The target is a bacterial protein of the HIT (histidine triad) family.

Target sequence: MAKHQDQCVICEQIRACREERHVGLIAELDSGFAVLGEHQLFRGYSVLLCKEPATELHELSASMRETYLREMSQLAEAVARVVRPHKLNYECLGNVVHHLHFHVFPRQLSDPDPKSPVWGQIPSGDALAHWKVNRERDGVLACEIAGALREVRAGK

The site combines a helical patch, including D126, A127, H130 and W131, with loops bearing L41 to R43, Q108 to P112, P123 and S124. A 77-residue minibinder meets it through helices 1 and 2.

Starting binder: GPSKAQKEIAFIKIKMVKNAAELGDEEQLGYIIEDLVDLAKSLDPKSDDGKAALAFMEKHAPEAKARLEEVRAEQAQ

Structure prediction before any mutation:
Amino acid sequence: MAKHQDQCVICEQIRACREERHVGLIAELDSGFAVLGEHQLFRGYSVLLCKEPATELHELSASMRETYLREMSQLAEAVARVVRPHKLNYECLGNVVHHLHFHVFPRQLSDPDPKSPVWGQIPSGDALAHWKVNRERDGVLACEIAGALREVRAGK
Amino acid sequence: GPSKAQKEIAFIKIKMVKNAAELGDEEQLGYIIEDLVDLAKSLDPKSDDGKAALAFMEKHAPEAKARLEEVRAEQAQ
């Protein structure tokens, strides 16, 4: 089994969330932090960062694993209410960054290739920087998702 | 002329504009057009790059060109 990495970008993002300096922060939840993804090529792309440095779902206690999966589904529902995607993609791969995190990608029929996974559609780093998440462009989106997330968690 | 990265960005956005327009998806078309305008509005319209960008948008995304003209007219005030 792959081990947690010494220089973990998820741990660094969690620190940024706790220090209130994460550009894409949506909300703190019980199991993790909901954040906008680093690049917004797929508008509303979000990530649930796991607070625990686990590398697999089964390494979480049963209670925390249930909370984490429930909170991932709540984030996904909030994203769907705001973005109104054709489909959501839920992805927990972790091959490069081992620390447990779930991607929620809103998919639109207007995507460049709507039937393929997102990963083959992401351009080179210089071009991708154009879509880098930032507070000016994406702050309203993060706030809207946070509001929807509060409603979802309250059963509304 | 535009850089390699700018061409790649524009190509992605143009494909999305065409897809949204073909589907009749007015909401997505609006979002994608504004993204394309944001990419182009920093260019000087009198420069070679600015003229090339306008010609490219007119050929591939005429709605985006019209929107860019509106934004530039508002900025001139």

All structures and binding effects described here are computed, not measured. Each design edits the parent sequence, the best so far, and is compared with it. Edited positions always belong to the binder.

## Design 1: A5K and M16S

In helix 1, A5 rests against target D126 and A127, and M16 against target P112. Replacing both is predicted to weaken binding, and no reliable complex emerges. Lysine may crowd a close approach, or serine may leave the proline uncovered.

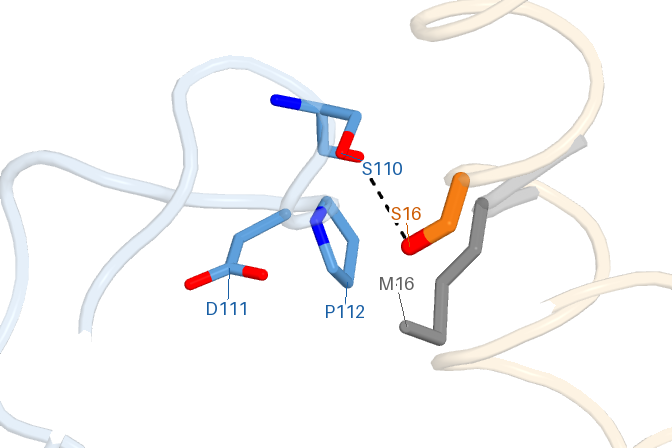
M16S beside target S110, D111 and P112, with the old side chain gray, the new one orange and target residues blue. These views use one predicted model apiece and draw its polar contacts as dashes; the text counts only contacts that most of the models share.

## Design 2: E8Q and K13Y

E8 hydrogen-bonds to target S124 and touches P123 and A127, while K13 hydrogen-bonds to target H130 and lies against W131. This design is predicted to bind worse. Its placement is uncertain, so neither the lost charges nor the added ring can be singled out.

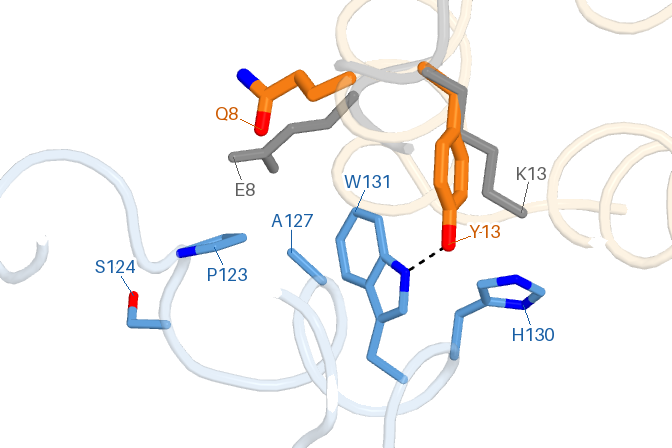
K13Y and E8Q with target P123, S124, A127, H130 and W131.

## Design 3: E8D and A20P

E8, the partner of target S124, is shortened, and A20, which only grazes target S110, becomes proline. A weaker binder is expected, with no dependable binding geometry. Aspartate may fall short of the serine, and proline probably disturbs helix 1.

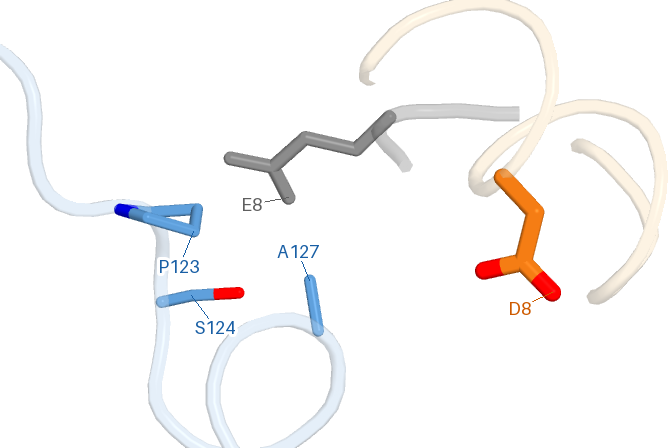
E8D overlaid on the parent's pose, near target P123, S124 and A127.

## Design 4: L23P

L23, in helix 1, makes a hydrophobic contact with target L109. Proline here is predicted to be harmful, and the binder's position becomes uncertain. Proline likely offers L109 less surface, and it cannot donate a helical backbone hydrogen bond. The starting sequence remains the parent.

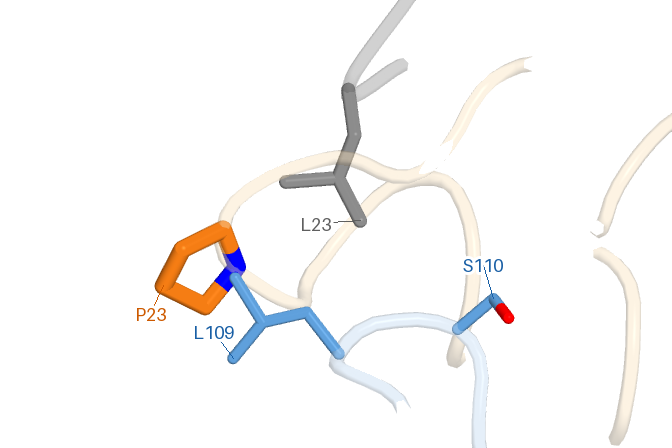
L23P overlaid on the parent's pose, near target L109 and S110.

## Design 5: M16R and L39V

M16 lies against target P112, and L39, in helix 2, against target H130. The modelled interface improves greatly, and both edits enter the parent sequence.

R16 forms a salt bridge with target D111 and a hydrogen bond to the backbone of target L41, whereas V39 only brushes H130. Binder I12 gains contact with L41, and E8 loses P123. Arginine's long reach and polar tip plausibly help by linking two target loops, although this pair of edits does not isolate it.

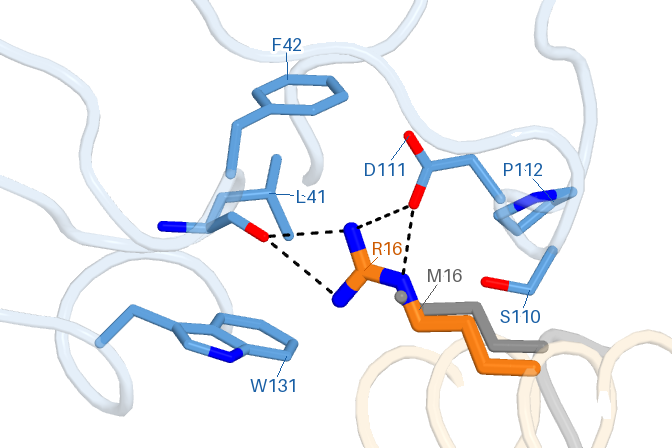
M16R among target L41, F42, S110, D111, P112 and W131.

## Design 6: R16W and E58K

R16 links target L41 and D111, while E58, in helix 3, has no lasting target contact. The design is predicted to bind far worse and cannot be placed reliably. Losing arginine is the likelier cause, since tryptophan is bulky, uncharged and less flexible.

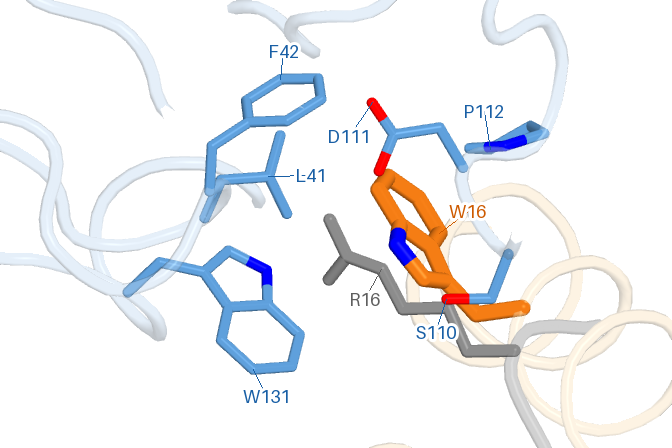
R16W among target L41, F42, S110, D111, P112 and W131.

## Design 7: K13F

K13 touches target H130 and W131 and hydrogen-bonds to the histidine. Phenylalanine is predicted to strengthen binding and is carried forward.

F13 keeps only the W131 contact, where an aromatic ring probably suits the indole better than a charged chain does. Binder D35 now hydrogen-bonds to W131, E8 regains P123, and R16 touches P112. The gain comes despite losing R16's salt bridge and binder N19's hydrogen bond to the S110 backbone.

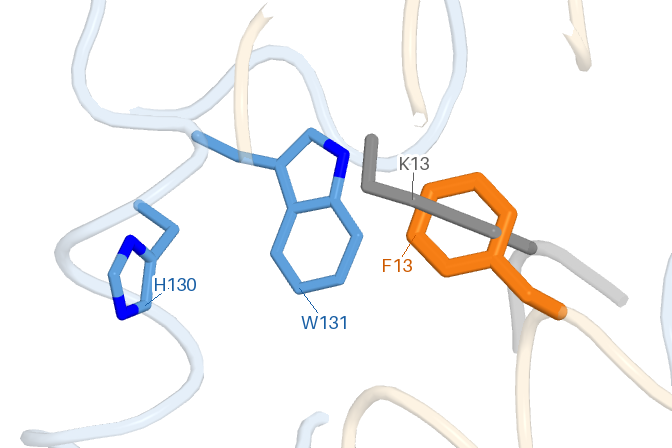
K13F beside target H130 and W131.

## Design 8: K15F and N19R

K15 leans on target P112. N19 touches target S110 and hydrogen-bonds to the D111 backbone. The modelled interface deteriorates sharply, leaving no trustworthy arrangement. Both replacements are bulkier and may crowd this loop, and arginine may be too long to keep the backbone bond.

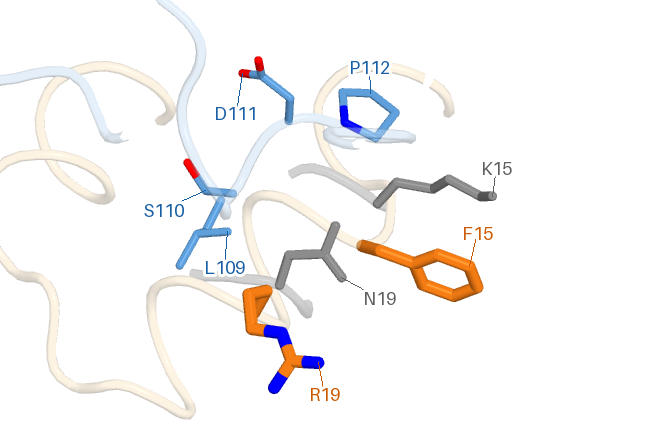
N19R and K15F overlaid on the parent's pose, along target L109 to P112.

## Design 9: I14K and V39L

I14, in helix 1, has no persistent target contact, while V39 now touches target H130 and W131. The pair is predicted to be helpful, and both edits join the parent sequence.

K14 stays off the target, and the restored L39 touches H130. Binder D35 adds a hydrogen bond to H130 but loses its close packing with W131, and I9 loses H130. Leucine may fit the histidine better, or lysine may suit an exposed position; their shares are unknown.

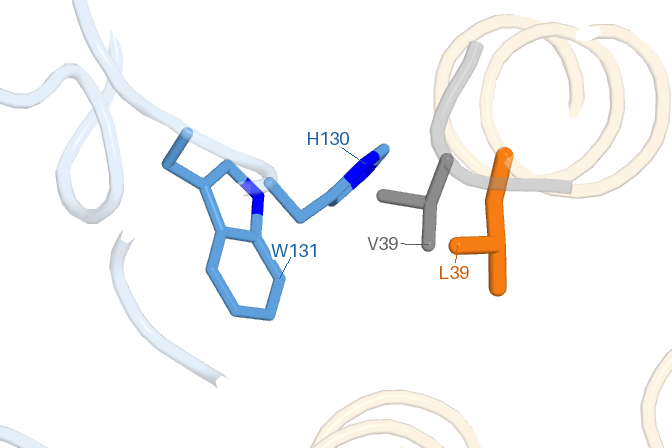
V39L beside target H130 and W131.

## Design 10: I33E and M57L

Neither I33 in helix 2 nor M57 in helix 3 engages the target. Predicted binding is essentially unchanged, and the parent stays. The new residues also lie outside the interface, which probably explains the tolerance.

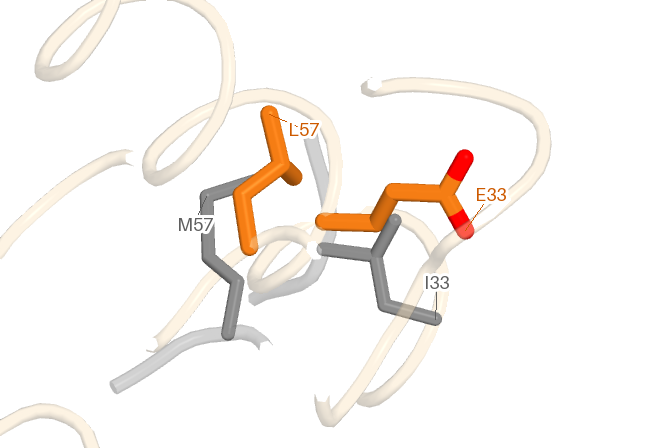
I33E and M57L, with no target residue close enough to draw.

## Design 11: I12F

I12, in helix 1, sits among target L41, P123 and W131. The edited design is expected to be a weaker binder. F12 keeps L41 and W131 but trades P123 for P112. Losing P123 may matter, suggesting that hydrophobic character alone is insufficient here.

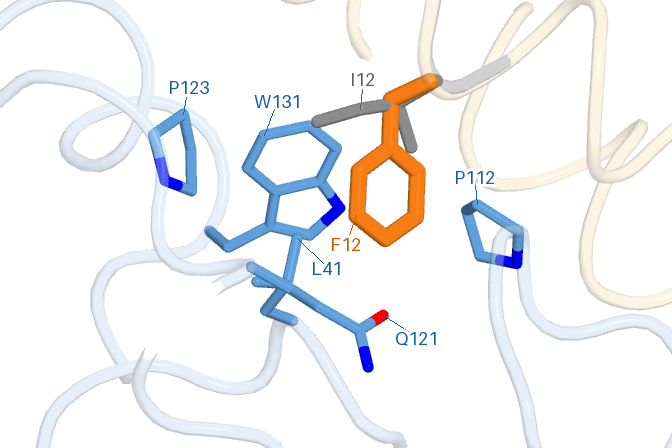
I12F among target L41, P112, Q121, P123 and W131.

## Design 12: A20G and L23N

A20 skims target S110, and L23 lies against target L109 and S110. Together the edits are predicted to weaken binding substantially. G20 still skims S110, while N23 retains only L109. Glycine may loosen the helix, and polar asparagine is probably a poor partner for leucine.

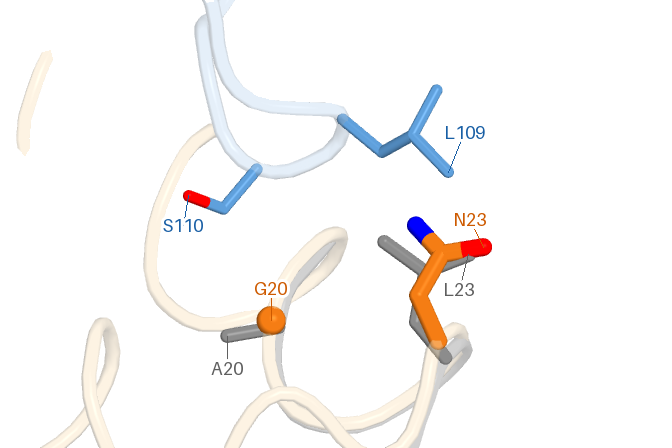
L23N and A20G beside target L109 and S110.

## Design 13: F13Y and L39I

F13 contacts target W131, and L39 contacts target H130. This design is predicted to bind worse. Both contacts survive, Y13 adds a hydrogen bond to W131, and binder I9 regains H130. However, binder D35 loses its hydrogen bonds to both rings. The tyrosine hydroxyl may compete with D35, or isoleucine's branching may shift the local fit.

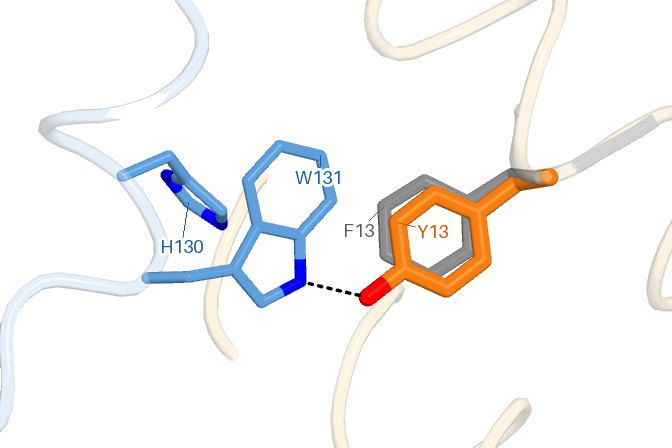
F13Y beside target H130 and W131.

## Design 14: K18Q

K18, in helix 1, makes no regular contact with the target. Glutamine is predicted to be harmless but brings no clear gain, so it is not kept. Q18 is likewise uninvolved, although neighbouring N19 recovers its hydrogen bond to the target S110 backbone.

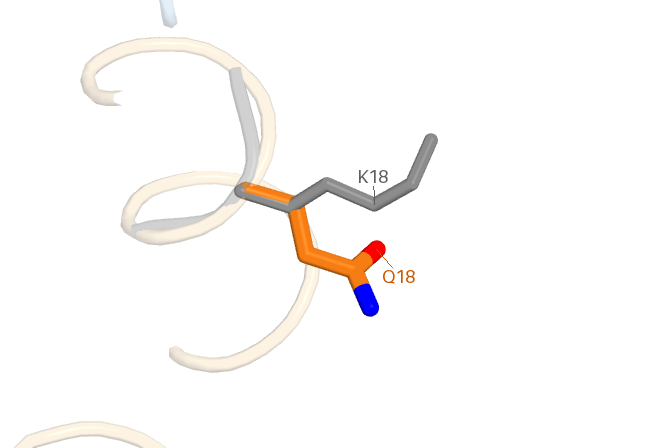
K18Q, with no target residue close enough to draw.

## Design 15: I12W

I12 again gives up its place among target L41, P123 and W131. The design is predicted to bind about as well as the parent, which is retained.

W12 keeps those partners and adds F42, P112 and Q121. Binder F11 reaches P112, R16 trades P112 for the D111 salt bridge, and L23 loses S110. Unlike phenylalanine, tryptophan preserves P123, which may explain its tolerance. Extra contacts need not improve predicted binding.

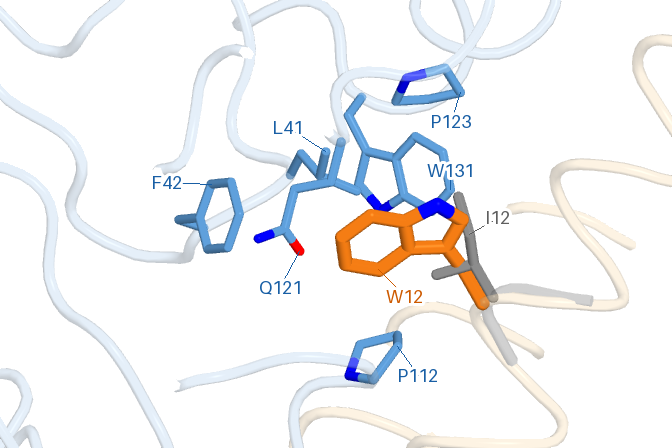
I12W among target L41, F42, P112, Q121, P123 and W131.

## Design 16: I9L and N19H

I9 touches target A127 and W131, while N19 touches target S110 and bonds to the D111 backbone. The modelled interface is about as good as before, and neither edit is adopted. L9 adds H130, and H19 adds P112 while keeping the backbone bond. Each seems to preserve its predecessor's role.

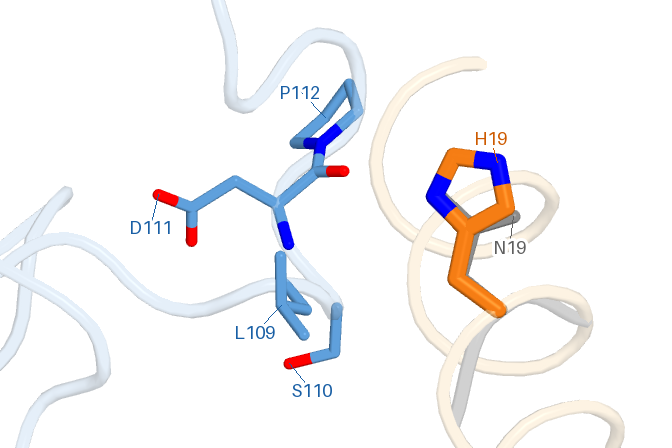
N19H along target L109 to P112.

## Design 17: F13D and D35E

F13 lies against target W131, and D35, in helix 2, hydrogen-bonds to target H130 and W131. A much weaker binder is expected, and no convincing complex forms. Aspartate removes the aromatic surface and may repel E35, whose extra length could also spoil the hydrogen bonds.

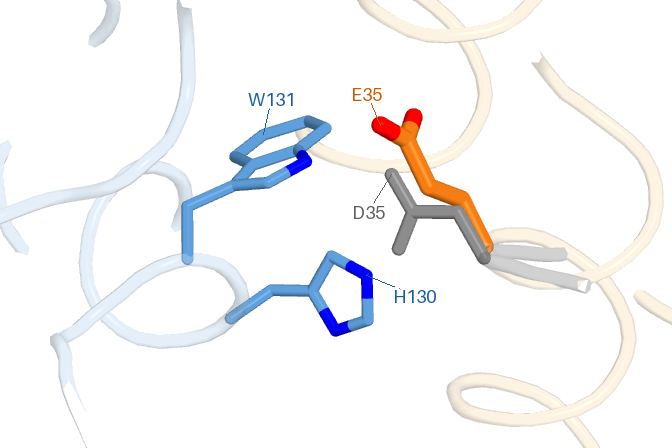
D35E overlaid on the parent's pose, near target H130 and W131.

## Design 18: F11K and A40L

F11 in helix 1 and A40 in helix 2 have no stable target contacts. Their replacement is predicted to be neutral, and the parent stands. K11 and L40 also stay clear of the target, consistent with little effect.

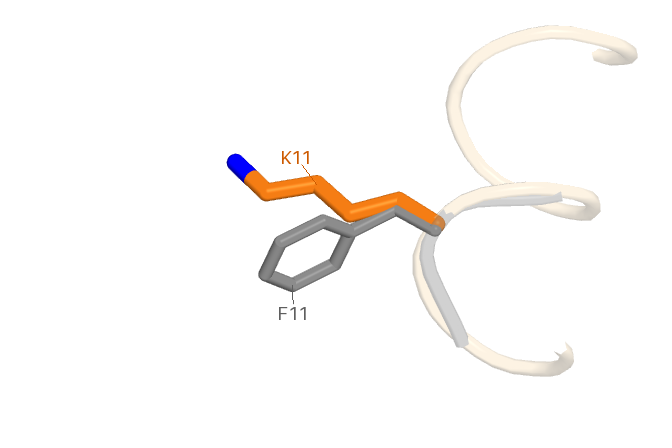
F11K, with no target residue close enough to draw.

## What this target wants

Design 9 is the best overall. It carries K13F, I14K and M16R, has a confidently modelled interface, and is predicted to bind far better than the start.

Final binder: GPSKAQKEIAFIFKKRVKNAAELGDEEQLGYIIEDLVDLAKSLDPKSDDGKAALAFMEKHAPEAKARLEEVRAEQAQ

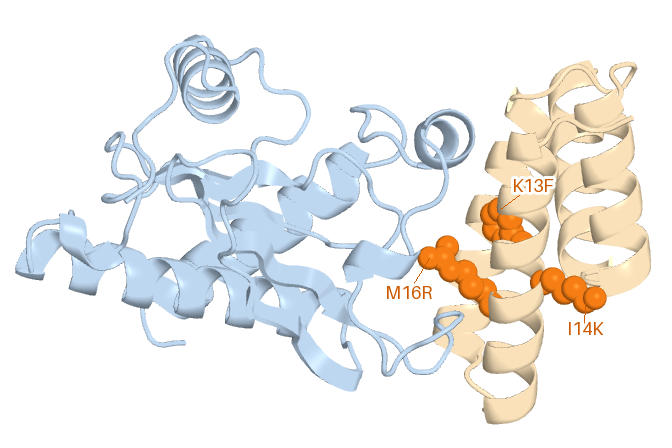
The final complex, with the target pale blue, the binder pale orange and side chains that differ from the start as orange spheres.

The predictions favor a hydrophobic cluster in helix 1 around target W131: isoleucine or leucine at binder position 9, isoleucine or tryptophan at 12, and phenylalanine at 13. Along the target loops, they favor arginine at 16 for the L41 backbone, asparagine or histidine at 19 for the D111 backbone, and leucine at 23 for L109.

In helix 2, D35 hydrogen-bonds to target H130 and W131, with L39 against the histidine. The best model also retains binder A5 near A127, E8 bonded to S124 and K15 against P112, though these were only edited in pairs. Binder E27, Q28 and Y31 meet target R84, Q108 and R43, respectively, and remain untested.

The predictions disfavor proline at 23 and phenylalanine at 12. Paired edits also caution against proline or glycine at 20, serine or tryptophan at 16, crowding the S110 to P112 loop, and disturbing D35's hydrogen bonds. Several positions outside the interface tolerate change, but added contacts alone are a poor guide to predicted binding.